# Editing a nanobody against a Bacillaceae DUF5082 protein

The starting design is a nanobody that lies against the helices of its target, a DUF5082 domain-containing protein from Bacillaceae.

Target sequence: MDYAKIIAGLSSTISHQATEVNEKIRLLESAKQQVTSERTLSMNDMSLVTNPELGEGWKGKRSTSFDEQRESAKEELKRILQDEYEDYLSDIDSAILKLESQQLLLNGLSFVATEASSLVHKGEEAAEDLHRKISHIRGRL

Starting nanobody: QLQLVESGGGLVQAGGSMRLSCAASRNIADFVVGWHRQAPGKQRELVAKILGGLIGYADSVKGRFTISRDNTKNTVYLQMNSLKVEDTAVYYCAALDLDTAEPYWGQGTQVTVSS

Predicted complex (target, then binder):
């Protein structure tokens, strides 16, 4: 079995997966920024919706009580919208953390692959260490 | 289960030195341990890592930072010298158990380098 070729293949797989993980993080960070901007725009639009003039007849003290109910409904709608955006942003943050943890794993496996490659370069010694290193990398992919 | 607690962060002037510590709740001699950092508006990046005799650094800190390990104290250190304003970030300790493939992160410690 050509161990140098096997280790090179494992290192290539690790490097490819690391590139994919980094790109996914970049895309999620971009999505987070866009969701934040959309939240701002939605809050501005909410202000426009809650300021239409009521039809005729809504004046005086009953109009004042109706205005209070409208302001209460506005605050409840803001709370609901804020909660939905916060949930979405929290999900994005959780996904980023999982990908960062996968980067940590791939970086660790790259370290192990480097040591295995060094043992192959040194020749016959450490054949048992080489098998252990290769098995370790394969078991984690 | 592993807990990692960073300490030693704070405010330092450019050109100064600071040492970060990462205390582990149990033995981490067989873990890949490292320091990462995240500046405002940037992705988290690897700074330094150690596994047994293997040590790696990011190019931006090479020659200025030194990672070391004291296995009798279950602690990993990051000695930071010749600090620059660009080193301002939250620094995270991270450990990877190669037997289980389980990653662990600390809570982070703020490092602020003033000009």
């Amino acid at each position: 079995m050509d161990y140098a070729k096997i280790i090179a293949g494992l290192s290539s797989t690790i490097s490819h997966q690391a590139t994919e993980v980094n790109e996914k993080i970049r895309l999620l960070e971009s999505a987070k920024q866009q969701v934040t901007s959309e939240r701002t725009l939605s809050m501005n639009d909410m202000s426009l919706v809650t300021n239409p003039e009521l039809g005729e007849g809504w004046k005086g003290k009953r109009s004042t009580s109706f205005d209070e109910q409208r302001e209460s409904a506005k605050e409840e709608l803001k709370r609901i919208l804020q909660d939905e955006y916060e949930d979405y942003l929290s999900d994005i943050d959780s996904a980023i953390l999982k990908l960062e943890s996968q980067q940590l794993l791939l970086n660790g496996l790259s370290f192990v692959a480097t040591e295995a490659s060094s043992l192959v370069h040194k020749g016959e010694e450490a054949a048992e260490d080489l098998h252990r290193k290769i098995s370790h990398i394969r078991g984690r992919l | 289960q592993l807990q990692l607690v960073e300490s030693g962060g704070g405010l330092v002037q450019a050109g100064g030195s600071m040492r970060l510590s990462c205390a582990a709740s149990r033995n981490i001699a067989d873990f890949v341990v490292g320091w990462h950092r995240q500046a405002p508006g940037k992705q988290r990046e690897l700074v330094a890592k150690i596994l047994g005799g293997l040590i790696g650094y990011a190019d931006s800190v090479k020659g200025r930072f030194t990672i070391s390990r004291d296995n009798t104290k279950n602690t990993v250190y990051l000695q930071m010298n010749s600090l620059k304003v660009e080193d301002t970030a939250v620094y995270y300790c991270a450990a990877l158990d190669l037997d289980t493939a389980e990653p662990y992160w600390g809570q982070g410690t703020q490092v602020t380098v003033s000009s």

Numbering runs sequentially along each chain, not by an antibody scheme. The binder's CDR1 and CDR2 loops gather around target F111, while CDR3 covers target S101, L104 and L105 and reaches H136 and R140. From the framework, R44 forms a salt bridge with target E100, W105 hydrogen-bonds to target S101, and Q43 rests on target I25.

All structures and binding effects here come from computation, not measurement. Each design is compared with the reference, the best design so far.

## A94M

Problem: Binder A94, in CDR3, sits against target L104. How does methionine fare there?

Solution: The design ranks far lower and has no reliable pose. The longer side chain probably lacks room.

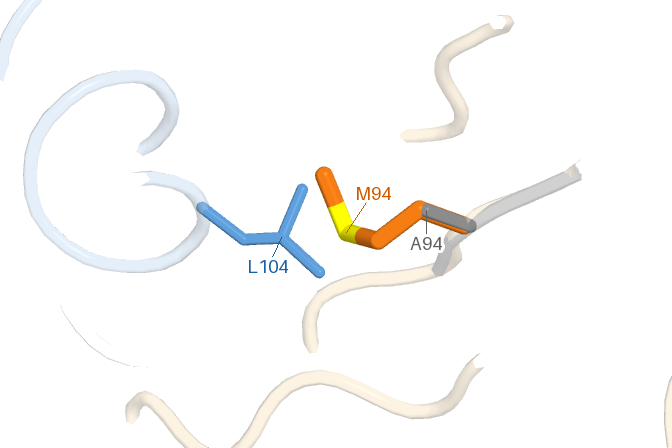
A94M overlaid on the reference pose near target L104, with the old side chain gray, the new one orange and target residues blue. In every panel, a dashed line is a polar contact in that particular model; only those that persist from model to model count as bonds in the text.

## L96H

Problem: In CDR3, L96 touches target L104 and L105. What happens with histidine?

Solution: Predicted binding is much weaker, and the binder's placement is uncertain. A polar ring likely suits these leucines poorly.

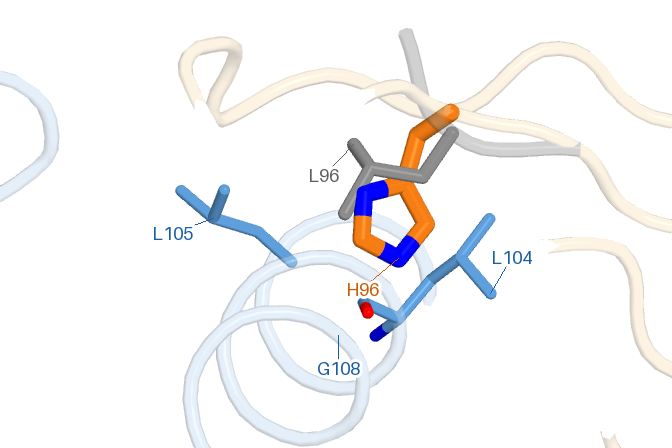
L96H overlaid on the reference pose, with target L104, L105 and G108.

## G56A

Problem: G56 in CDR2 grazes target F111. What does alanine's methyl group do?

Solution: The rank is about unchanged, so glycine stays. Alanine leans on the target ring, apparently adding little.

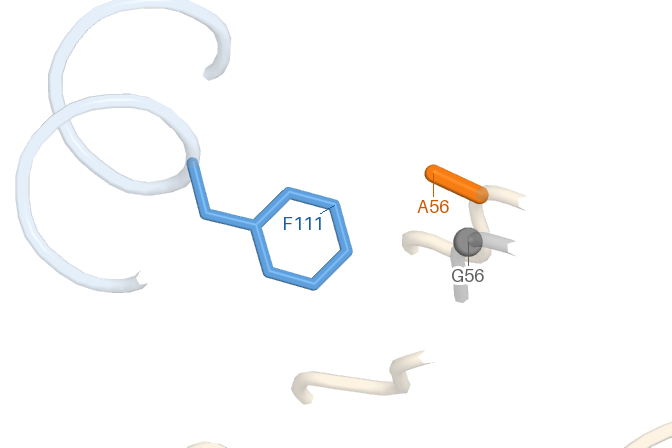
G56A beside target F111.

## L96F

Problem: How does phenylalanine compare with binder L96 against target L104 and L105?

Solution: It ranks far lower, with no dependable pose. Phenylalanine is hydrophobic, so bulk or ring shape may be the difficulty it shares with histidine.

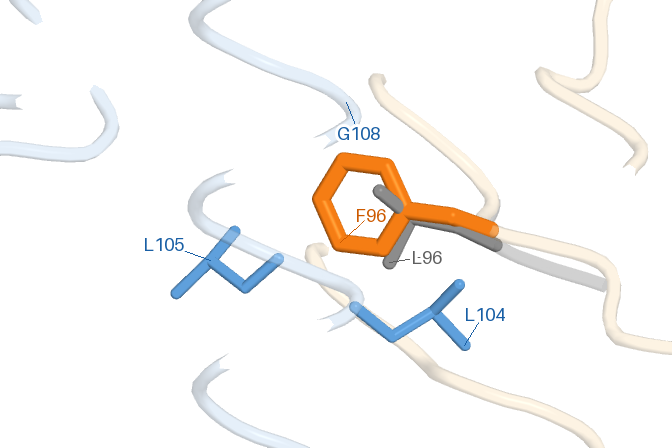
L96F with target L104, L105 and G108.

## T100Y

Problem: T100 in CDR3 only brushes target R140. What follows from tyrosine here?

Solution: Predicted binding is weaker. Binder Y100 gains a backbone hydrogen bond to target R140, and binder K49 bonds to target N107. However, binder D99 loses its bond to R140, and binder V32 and A94 leave target F111 and L104, respectively. These losses may outweigh the gains.

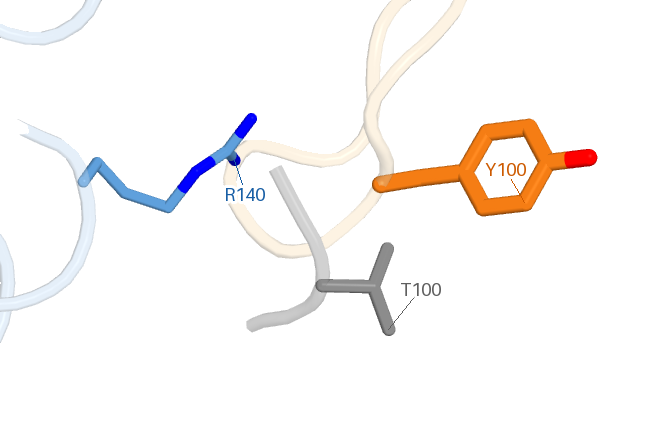
T100Y beside target R140.

## A101W

Problem: A101 in CDR3 rests on target L105. Does tryptophan change the ranking?

Solution: Hardly, and the reference stands. The ring meets target G108, L109, V112 and R140, but binder L98 loses target H136 and binder V32 loses target G108. The exchange seems to cancel out.

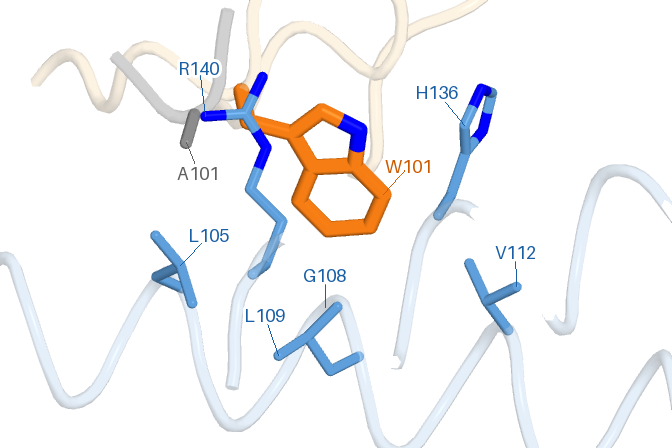
A101W among target L105, G108, L109, V112, H136 and R140.

## L98S

Problem: L98 in CDR3 lies against target H136 and makes backbone hydrogen bonds to H136 and R140. What is the effect of serine?

Solution: Predicted binding is far weaker, and no convincing pose emerges. Leucine's side chain may hold the loop in place for those bonds.

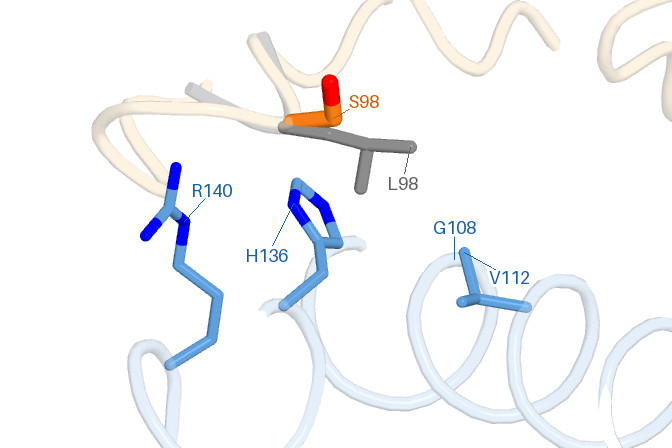
L98S overlaid on the reference pose, with target G108, V112, H136 and R140.

## A101M

Problem: Methionine replaces binder A101 next to target L105. Where does this design rank?

Solution: It ranks lower. Methionine keeps target L105 and adds L109 and R140, but binder L98 and D99 lose their backbone bonds to R140, and L98 stops packing against target H136. Disturbing the loop is the likely cost.

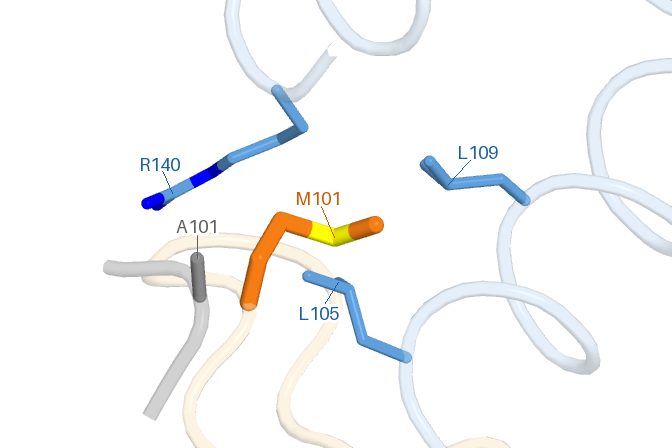
A101M with target L105, L109 and R140.

## Y104F

Problem: Binder Y104, in CDR3, makes marginal contact with target L104. What happens when phenylalanine removes its hydroxyl?

Solution: Predicted binding holds level, and the edit is not kept. Phenylalanine has no persistent target contact, suggesting a peripheral position.

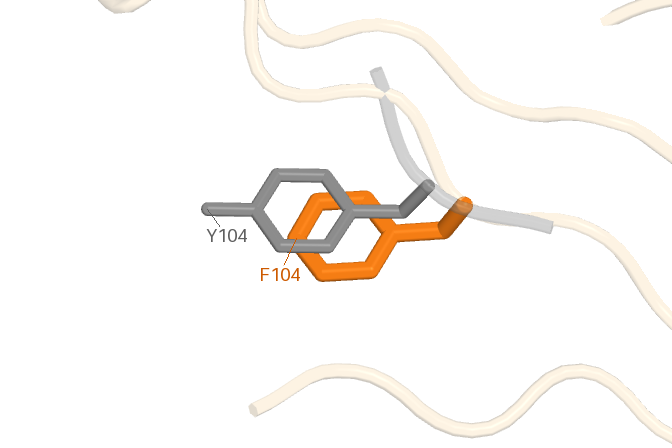
Y104F, with no target residue near enough to draw.

## A101V

Problem: How does valine do in place of binder A101, against target L105?

Solution: The design ranks lower. Valine retains target L105 and also touches R140, so the contacts do not explain the drop.

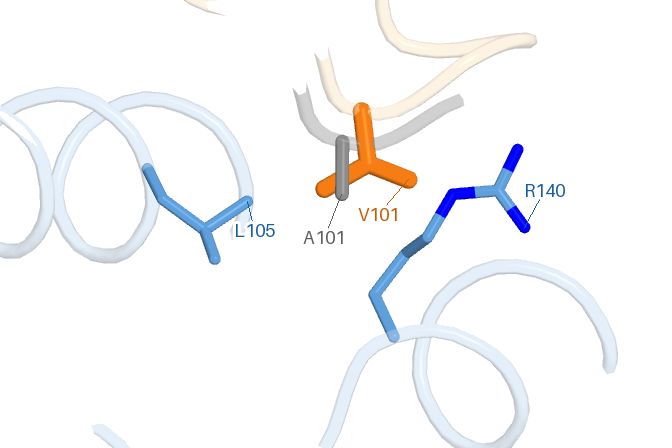
A101V with target L105 and R140.

## D99N

Problem: D99 in CDR3 makes a backbone hydrogen bond to target R140. What does uncharged asparagine change?

Solution: The rank is much the same, and aspartate remains. The bond survives, presumably because it needs no side-chain charge.

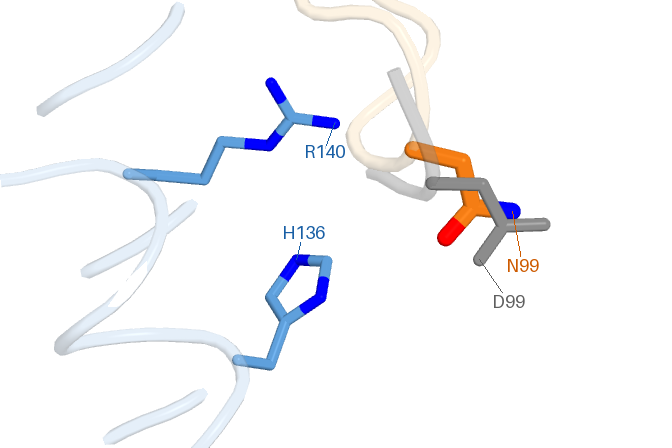
D99N near target H136 and R140.

## L98E

Problem: Binder L98, which contacts target H136 and R140, becomes glutamate. What is the result?

Solution: This design ranks far lower and cannot be placed reliably. As with serine, the likely cause is losing a hydrophobic side chain, even with a target arginine nearby.

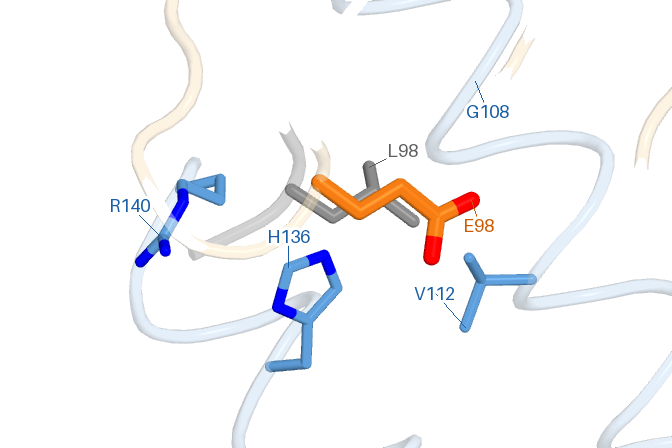
L98E with target G108, V112, H136 and R140.

## A101E

Problem: Binder A101, on target L105, becomes glutamate. How does predicted binding respond?

Solution: Predicted binding is stronger, and this design becomes the reference. Glutamate touches target L105 and R140, forming a salt bridge with the arginine. Elsewhere, binder K49 settles against target N107 and binder V32 leaves target F111. Tryptophan, methionine and valine also reach R140 without benefit, so charge pairing is the probable advantage.

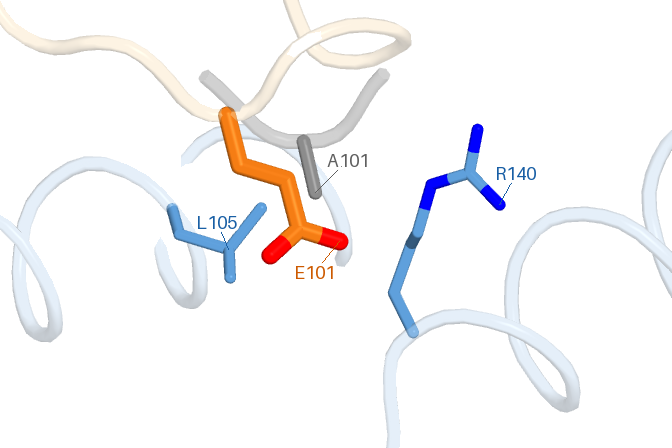
A101E with target L105 and R140.

## P103Y

Problem: With A101E carried forward, P103 in CDR3 sits on target S101. What does tyrosine do here?

Solution: The rank falls far lower, with no trustworthy pose. Proline may shape the loop, or tyrosine may be too large.

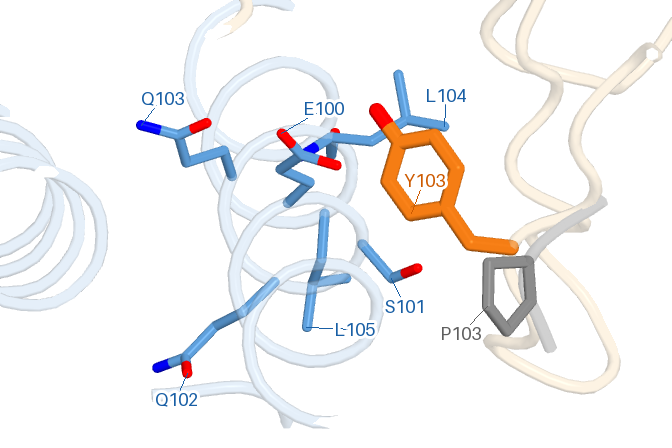
P103Y overlaid on the reference pose, with target E100 through L105.

## L96V

Problem: Valine replaces binder L96 against target L104 and L105. How does the design compare?

Solution: It ranks far higher, so L96V joins A101E in the reference. Valine keeps both leucine contacts, while binder Q43 reaches target E29 and binder D99 hydrogen-bonds to target H136. Given the histidine and phenylalanine results, a compact aliphatic group plausibly lets the binder seat better.

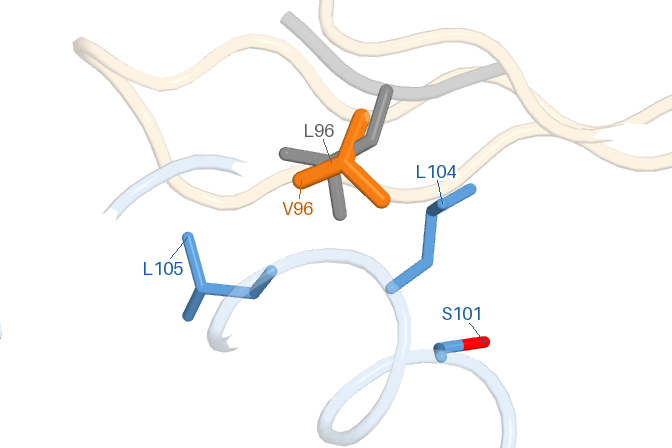
L96V with target S101, L104 and L105.

## I55T

Problem: I55 in CDR2 skims target F111. What comes of a threonine?

Solution: Predicted binding is essentially unchanged, as is the reference. Threonine also stays at the fringe, and a new salt bridge between binder D99 and target R140 brings no evident gain.

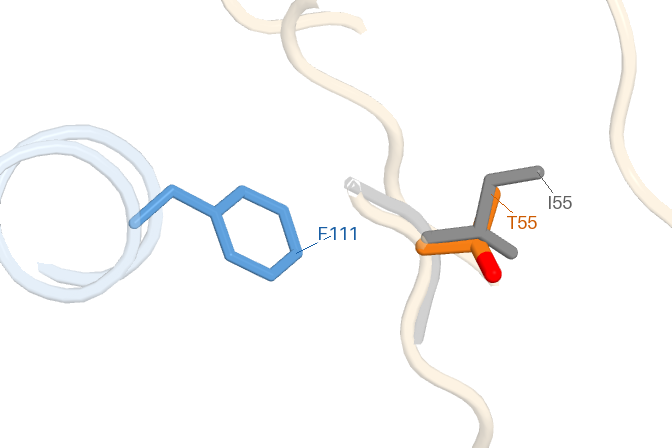
I55T near target F111.

## G56D

Problem: Binder G56, at the edge of target F111, becomes aspartate. Where does that leave the design?

Solution: It ranks far lower and is set aside. Aspartate presses on F111, and a charge against that ring is probably costly where alanine is tolerated. Binder V32 also loses target L104, while binder Q43 and K49 rearrange their contacts.

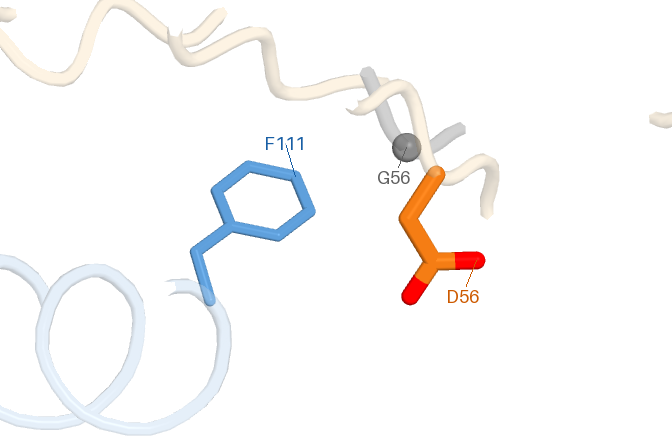
G56D beside target F111.

## The design with A101E and L96V

The best design carries A101E and L96V. It ranks far higher than the start, and its interface is predicted with confidence.

Final sequence: QLQLVESGGGLVQAGGSMRLSCAASRNIADFVVGWHRQAPGKQRELVAKILGGLIGYADSVKGRFTISRDNTKNTVYLQMNSLKVEDTAVYYCAAVDLDTEEPYWGQGTQVTVSS

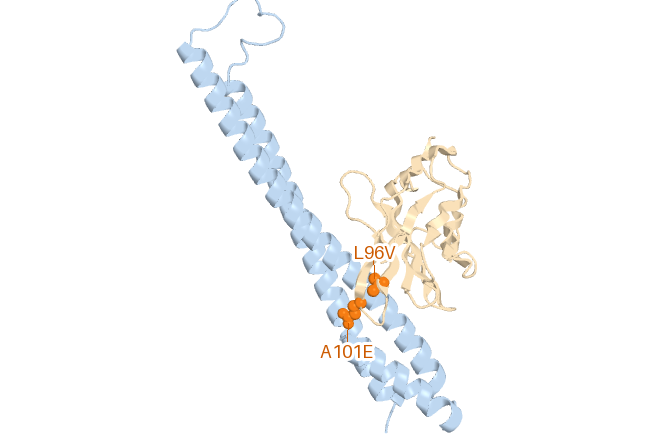
The final complex, with the target pale blue, the binder pale orange and the side chains of binder V96 and E101 as orange spheres.

## What this target wants

The predictions favor compact hydrophobic side chains over target L104 and L105, with valine at binder position 96 and alanine retained at 94. Near target H136 and R140, they favor leucine at binder position 98 and a salt-bridging glutamate at 101. Proline suits binder position 103, over target S101.

Binder K49, L51 and L54 surround target F111, and binder R44 and W105 engage target E100 and S101, though no edit tests these positions. The edits I55T, G56A, D99N and Y104F make little difference.

In the binder, the predictions argue against methionine at 94, rings at 96, serine or glutamate at 98, tyrosine at 100 or 103, and aspartate at 56. Extra hydrophobic bulk at 101 is neutral at best, even when it touches more of the target.